# Fitting a minibinder around a glutamine on NAD(P)H-quinone oxidoreductase subunit I

A glutamine on a short helix sits in the middle of this binding site, with a hydrophobic patch on one side and the edge of a strand on the other. It belongs to our target, a bacterial protein annotated as NAD(P)H-quinone oxidoreductase subunit I, chloroplastic.

Target sequence: MSRIVIDEVRCKGCLLCTAVCPEEIIRVSSRINPQGYKVVEADPERLPSCTGCTACAQTCPDIAITVYRTKKPGKEAAR

Starting minibinder, 68 residues: PPPPYIPSPEGNRIFRSLFFRILDLKKQGKSTAEIRRVVDEHIDRIREVDGEDVARDMYRALMKLINQ

Predicted starting complex, target first:
């Protein structure tokens, strides 16, 4: 199952990731990080729909998002 | 634990270029069809360097951005 992890300390709340996620997994949270930014979070009800496309991580200017993708080349290559 | 997935450097460069190009073209008032054509001209390279499944998923993200 693909998933993302958001580093709230790095996030500055630019919201580019929310604009690009096709599964709308990422939302504005109510939390303020130590630098004073309102940060984003993964919506737990939507997170299971993550494809691991990395669009959110690639758009983040603060490199706050890590993607784990489970589509394995090994399954295809095992034959 | 499994390692994070990181796209190829070339795929990342192309995706980011398309992302910001889409925003710029929308700001210029270009049509969605015109902007989609720009993406379609470059998606094959992402497919070559990062694979079909990744390219398809990235394409969906770019289309969402175009249609906002």
């Amino acid at each position: 199952m693909s998933r993302i992890v958001i580093d709230e300390v790095r996030c500055k709340g630019c919201l580019l990731c929310t604009a690009v996620c096709p599964e709308e997994i990422i939302r504005v949270s109510s939390r303020i990080n130590p630098q004073g930014y309102k940060v984003v979070e993964a919506d737990p009800e939507r997170l299971p729909s993550c494809t691991g496309c990395t669009a959110c991580a690639q758009t983040c200017p603060d490199i706050a998002i890590t993607v784990y993708r489970t589509k394995k080349p090994g399954k295809e290559a095992a034959r | 634990p499994p390692p994070p997935y990181i796209p190829s450097p070339e795929g990342n460069r192309i995706f980011r270029s398309l992302f910001f190009r889409i925003l710029d073209l929308k700001k210029q008032g270009k049509s969605t069809a015109e902007i989609r054509r720009v993406v379609d001209e470059h998606i094959d390279r992402i497919r070559e360097v990062d694979g079909e499944d990744v390219a398809r998923d990235m394409y969906r993200a770019l289309m969402k951005l175009i249609n906002q």

That glutamine is the target's Q58, and the binder surrounds it with its opening loop and helices. Each step makes one or two swaps in the baseline, the best design so far. Every structure and binding effect here is computed, not measured.

## Step 1: P4W

P4, in the binder's opening loop, rests against the target's strand at T66 and Y68. Swapping it for tryptophan gives a poorer predicted binder. The variant has no reliable pose, so we can only guess that the large ring fits badly or that the loop misses proline's stiffness.

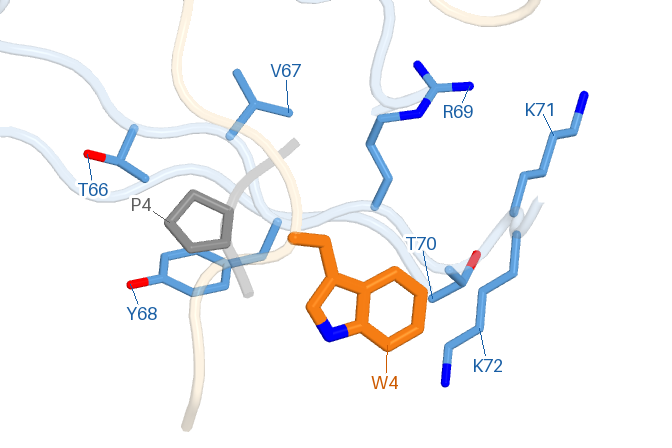
P4W, with the old side chain in gray, the new one in orange, and target residues including T66 and Y68 in blue. In every panel, a dashed line is a polar contact in that particular model; some don't hold up in repeat predictions, and the text doesn't count them.

## Step 2: K64R

On binder helix 3, K64 lies against the target's C21 and P22. Arginine here is predicted to destabilize the complex. Its placement is uncertain, but since the charge is kept, the broader tip may be responsible.

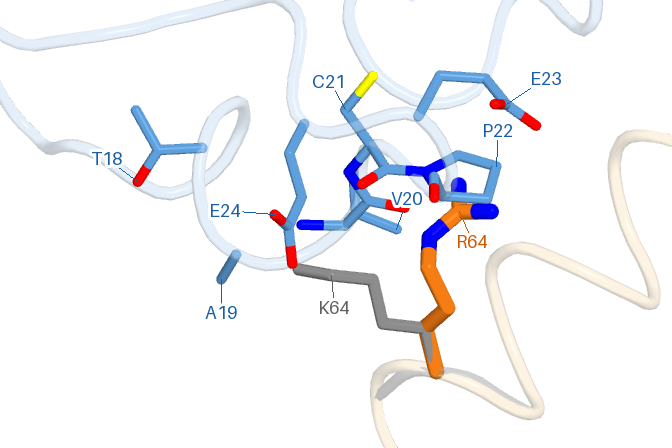
K64R laid onto the baseline pose, near target C21, P22 and E23.

## Step 3: F19I and D53A

The binder's F19, on helix 1, covers the target's L16, V20 and T59, while D53 on helix 3 grazes target R69. With isoleucine and alanine in their places, the design is a poorer predicted binder. No clear pose emerges. Isoleucine may cover less of the hydrophobic patch, though either swap could be the cause.

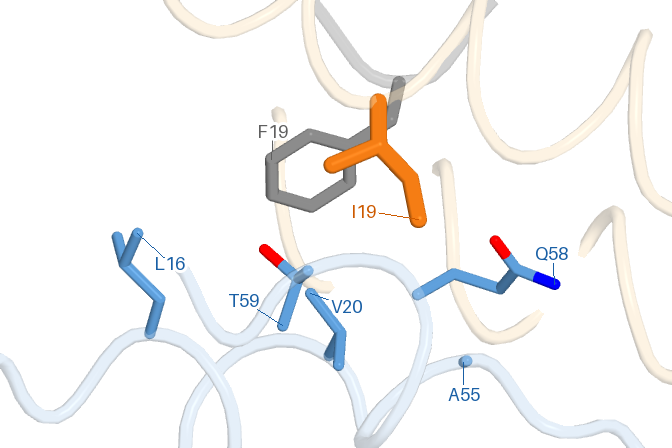
F19I beside target L16, V20 and T59.

## Step 4: K64T

Threonine now replaces the binder's K64, the neighbor of target C21 and P22. The swap is predicted to destabilize the complex, and it leaves the binding geometry unresolved. Taken with arginine, this suggests that lysine's slim, flexible chain suits the spot.

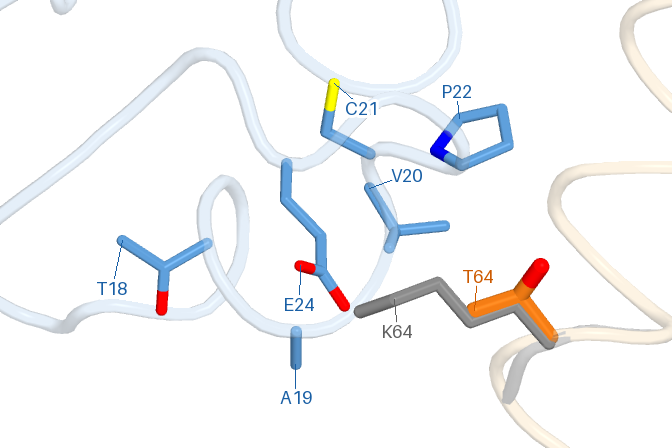
K64T overlaid on the baseline pose, by target C21 and P22.

## Step 5: F15Y and R16W

These swaps change adjacent residues on binder helix 1, where F15 touches target A55 and Q58, and R16 hydrogen-bonds to the Q58 backbone. The result is a poorer predicted binder with no dependable pose. Burying tyrosine's hydroxyl could be costly, as could trading arginine for a bulky ring.

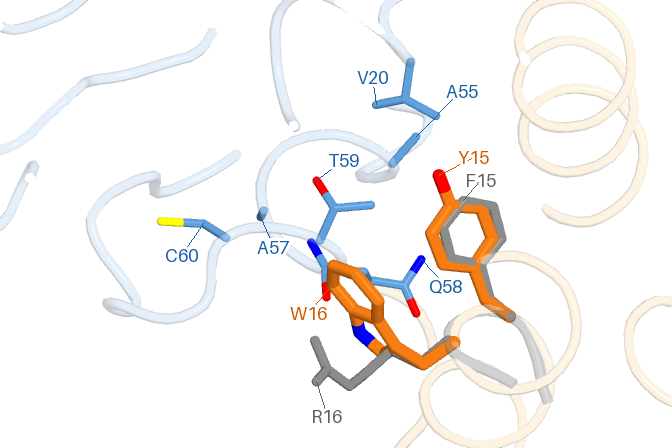
F15Y and R16W laid onto the baseline pose, around target A55, Q58 and T59.

## Step 6: R16K and A61L

Lysine replaces the binder's R16, which bonds to the backbone of target Q58, and leucine replaces A61, which meets target P22 from helix 3. Together they are predicted to destabilize the complex. The new contacts are unclear: leucine might crowd a tight space, or lysine might miss the hydrogen bond.

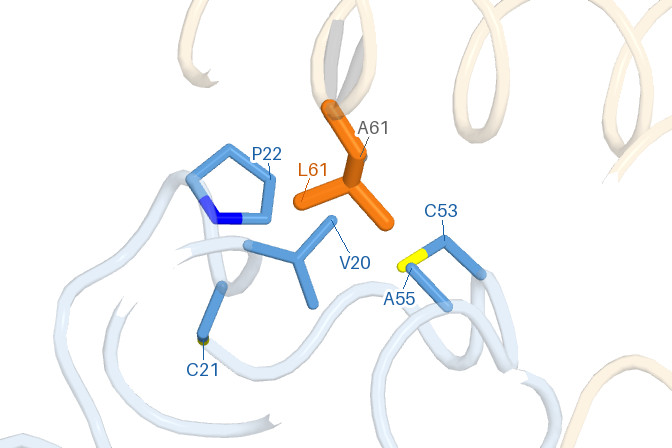
A61L on the baseline pose, facing target P22 and C53.

## Step 7: F15I and D53T

The binder's F15 sits on target A55 and Q58, and its D53 only brushes target R69. Changing them to isoleucine and threonine makes a poorer predicted binder that cannot be placed with confidence. Lost aromatic packing is one possibility, but the two effects cannot be separated.

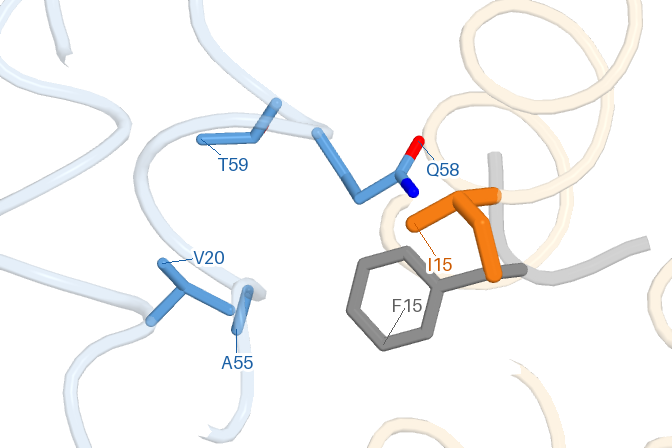
F15I near target V20, A55, Q58 and T59.

## Step 8: P7Q and R56Q

Two binder residues become glutamine: P7, which nestles against target T54 and Q58 from the opening loop, and R56 on helix 3, which has no lasting target contact. This pair is predicted to destabilize the complex. Without a trustworthy pose, a loosened loop is only a guess.

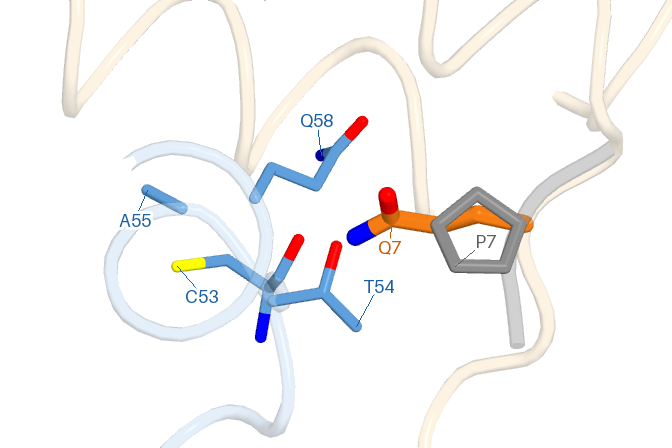
P7Q superimposed on the baseline pose, next to target T54 and Q58.

## Step 9: P4V and D57A

Valine takes over from the binder's P4, beside target T66 and Y68. Alanine replaces D57 on helix 3, which touches target C53 and forms a salt bridge with R69. The variant is a poorer predicted binder, and its pose is uncertain. Alanine cannot keep the salt bridge, though losing proline may matter too.

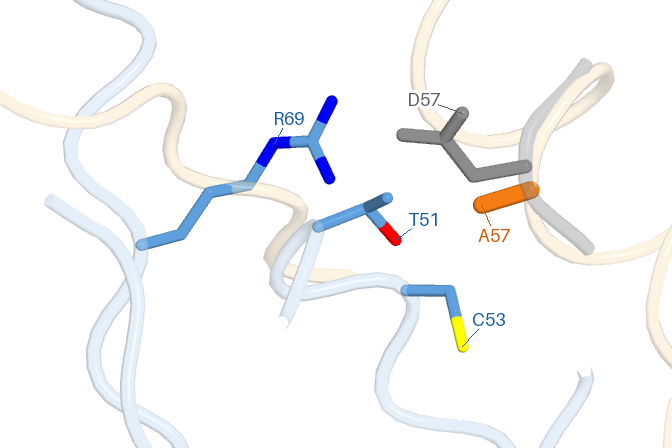
D57A laid onto the baseline pose, with target T51, C53 and R69.

## Step 10: P4N

Here the binder's P4 alone changes, offering asparagine to target T66 and Y68. The swap is predicted to destabilize the complex, again with no settled pose. Aromatic, branched and polar replacements have all appeared in losing designs, which suggests that proline's rigid ring helps shape the loop.

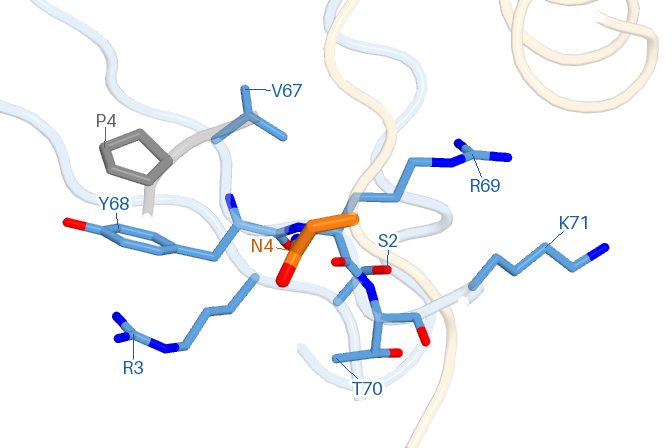
P4N on the baseline pose, near target V67, Y68 and R69.

## Step 11: D50N

D50, on binder helix 2, makes no steady contact with the target. Turning its carboxylate into an amide yields a better predicted binder, and D50N joins the baseline.

N50 hydrogen-bonds to target Q58, and the pose shifts. The binder's Y5 gains a hydrogen bond to Q58 and packing against V67, while its F15 reaches target V20. In exchange, binder Y5 leaves target R69, P7 leaves T54, and N12 loses its hydrogen bond to Q58. Unlike aspartate, asparagine can both donate and accept hydrogen bonds, which plausibly makes it a better partner for glutamine.

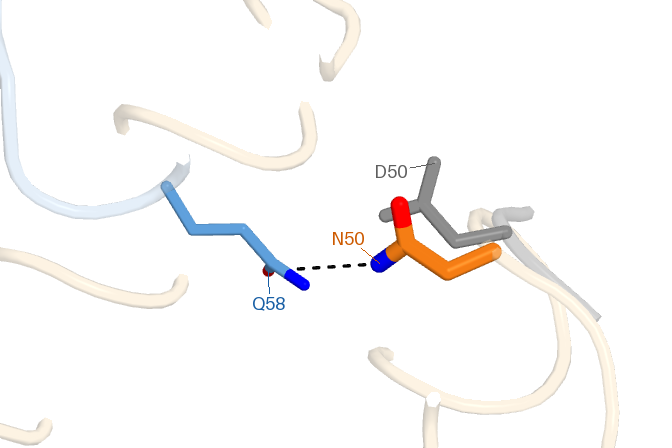
D50N and target Q58, with the old binder laid onto the new pose.

## Step 12: Y5F and F15I

In the binder's loop, Y5 contacts target T54, Q58 and V67, hydrogen-bonds to Q58, and pairs its backbone with that of V67. The binder's F15 spans target V20, A55, Q58 and T59. With phenylalanine and isoleucine in their places, predicted binding is about the same, and the baseline stays.

F5 keeps everything except the hydrogen bond to Q58. I15 touches only Q58, while the binder's F19 trades target A19 for A55. That adjustment may cushion the loss of the ring, or the two swaps may offset each other.

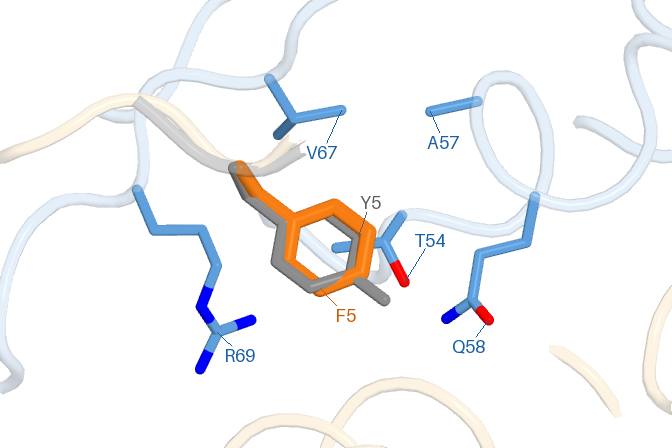
Y5F among target T54, Q58 and V67.

## Step 13: G11A and F20Q

Both swaps fall on binder helix 1, where G11 skims target Q58 and F20 leans on target L16. The design is a far better predicted binder, so both are carried forward.

A11 still hardly reaches Q58, and Q20 has no stable target contact. Elsewhere, the binder's I6 now meets target T66, and its N12 meets I63. These contacts do not readily explain so large a gain. Alanine may steady the helix, and glutamine may suit an exposed position, but neither swap can take the credit alone.

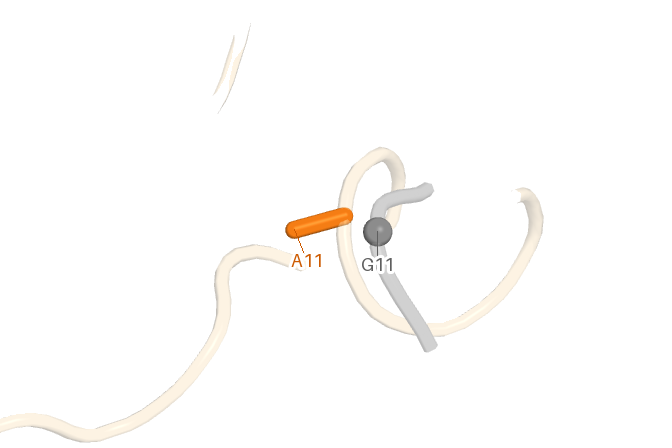
G11A, with no target residue close enough to be drawn.

## Step 14: V54D

V54, on binder helix 3, is tucked against target T54 and R69. Aspartate here is predicted to destabilize the complex severely.

D54 does form a salt bridge with R69, but it lets go of T54 and the pose shifts. The binder's Y5 moves onto R69 and loses A57 and Q58, hydrogen bond included, while its P4 and P7 pick up target T66 and T54. The new charge pair seems to cost the binder a better arrangement around Q58.

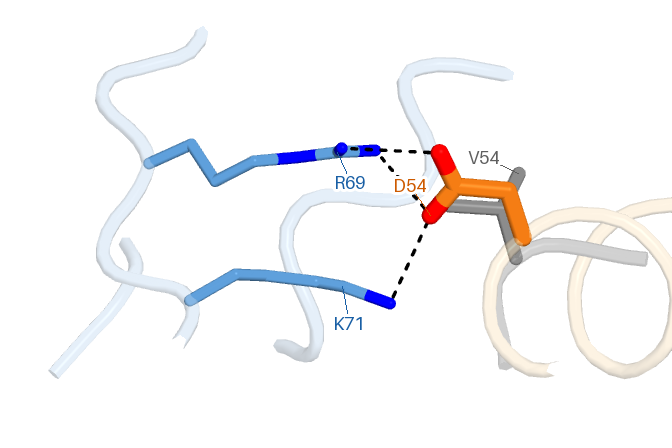
V54D near target R69 and K71, with the old binder laid onto the new pose.

## Step 15: F15L

Leucine replaces the binder's F15, whose ring covers target V20, A55, Q58 and T59. A far poorer predicted binder results.

L15 retains only Q58. The binder's F19 moves onto target A55, Q58 and T59, abandoning L16 and A19, so the patch appears less well covered. Yet isoleucine lost the same contacts at position 15 without a net penalty in step 12. Side-chain shape, the accompanying Y5F or the different baseline may account for the contrast.

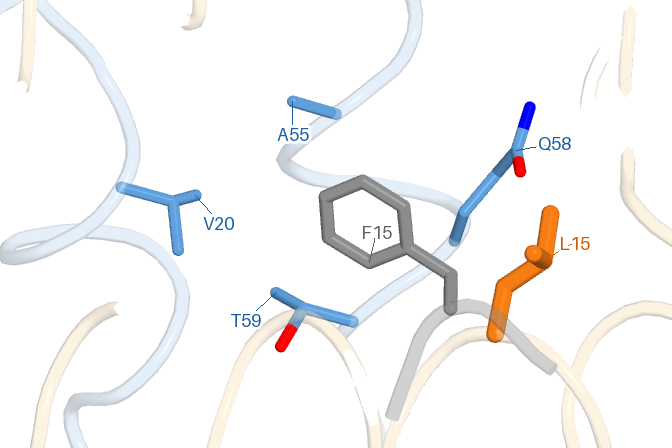
F15L beside target V20, A55, Q58 and T59.

## Step 16: V54Q and K64R

On binder helix 3, V54 touches target T54 and R69, while K64 now lies on target P22 and forms a salt bridge with E23. Glutamine and arginine in their places are predicted to destabilize the complex greatly. No reliable pose is found. K64R was already unfavorable alone on the starting design, and a polar residue at 54 may add to the cost.

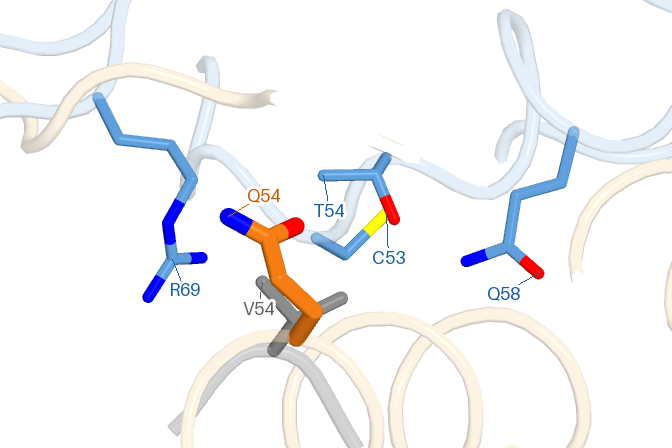
V54Q overlaid on the baseline pose, near target T54 and R69.

## Step 17: F19L and I46V

The binder's F19 now covers target L16, A19 and V20, whereas I46 on helix 2 has no regular partner on the target. Trimming them to leucine and valine makes a much poorer predicted binder.

L19 reaches only V20, and the binder's L65 loses target P22. Reduced hydrophobic coverage is a likely cause, although I46V could also disturb the binder's own packing.

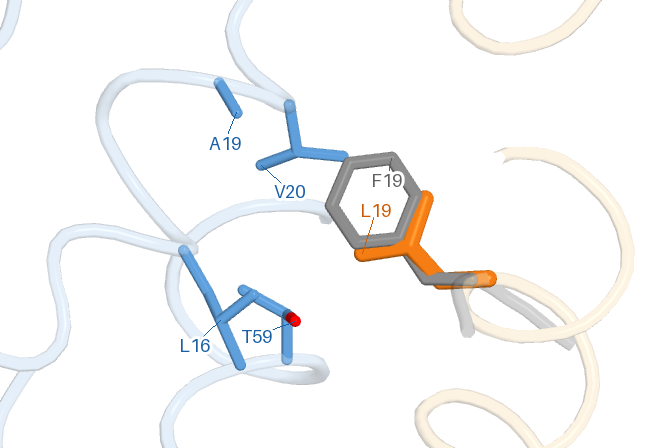
F19L facing target L16, A19 and V20.

## Step 18: N50L

The binder's N50, which hydrogen-bonds to target Q58, becomes leucine. This swap is predicted to strongly destabilize the complex.

L50 still touches Q58 but cannot hydrogen-bond through its side chain, and the binder's Y5 loses target A57. With aspartate and leucine both behind asparagine, the neutral, polar amide appears to be what counts.

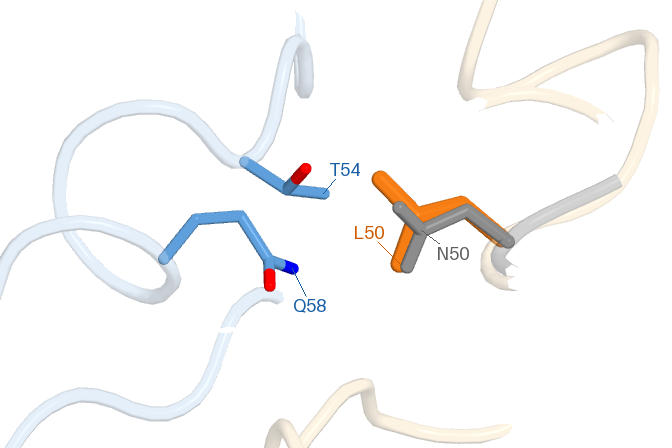
N50L beside target T54 and Q58.

## Step 19: Y5W

The binder's Y5 fits among target T54, A57, Q58 and V67, with hydrogen bonds to Q58 and the V67 backbone. With tryptophan there, the design is a far poorer predicted binder, and its pose is unresolved. Since phenylalanine was tolerated alongside F15I, the fused ring may simply be too large.

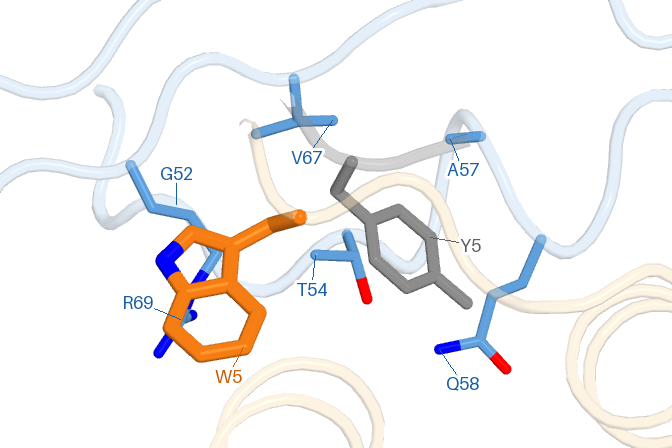
Y5W laid onto the baseline pose, among target T54, A57, Q58 and V67.

## The design with G11A, F20Q and D50N

The best design overall comes from step 13 and carries G11A, F20Q and D50N. It is a far better predicted binder than the start, and its interface is modelled with confidence.

Final sequence: PPPPYIPSPEANRIFRSLFQRILDLKKQGKSTAEIRRVVDEHIDRIREVNGEDVARDMYRALMKLINQ

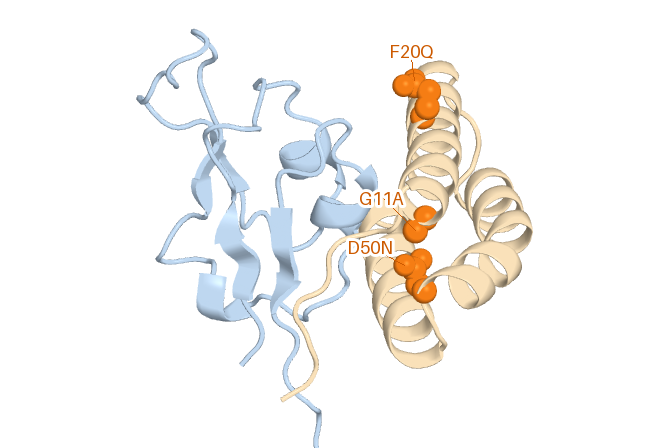
The whole final complex, with the target in pale blue, the binder in pale orange, and the side chains changed by G11A, F20Q and D50N as orange spheres.

## What this target wants

The predictions favor a binder that surrounds the target's Q58. Asparagine at binder position 50 supplies a hydrogen bond, and a single aromatic ring at 5 lies alongside while its backbone pairs with the target's strand. Proline is preferred at 4, and possibly at 7. Alanine at 11 and glutamine at 20 are favored as a pair, despite having little direct contact.

Over the target's patch of L16, A19, V20 and A55, the best design keeps phenylalanines at binder positions 15 and 19, although isoleucine at 15 was tolerated in one combination. Along binder helix 3, the predictions favor valine at 54 and lysine at 64, the latter facing target P22 and E23. Paired swaps give more tentative support to aspartate at 57, opposite target R69 and K72, and to alanine at 61 and arginine at 16.

They disfavor tryptophan at binder positions 4 or 5, leucine at 15 or 50, and probably smaller side chains at 19. They also disfavor trading the hydrophobic packing at 54 for a charge, even one that makes a salt bridge.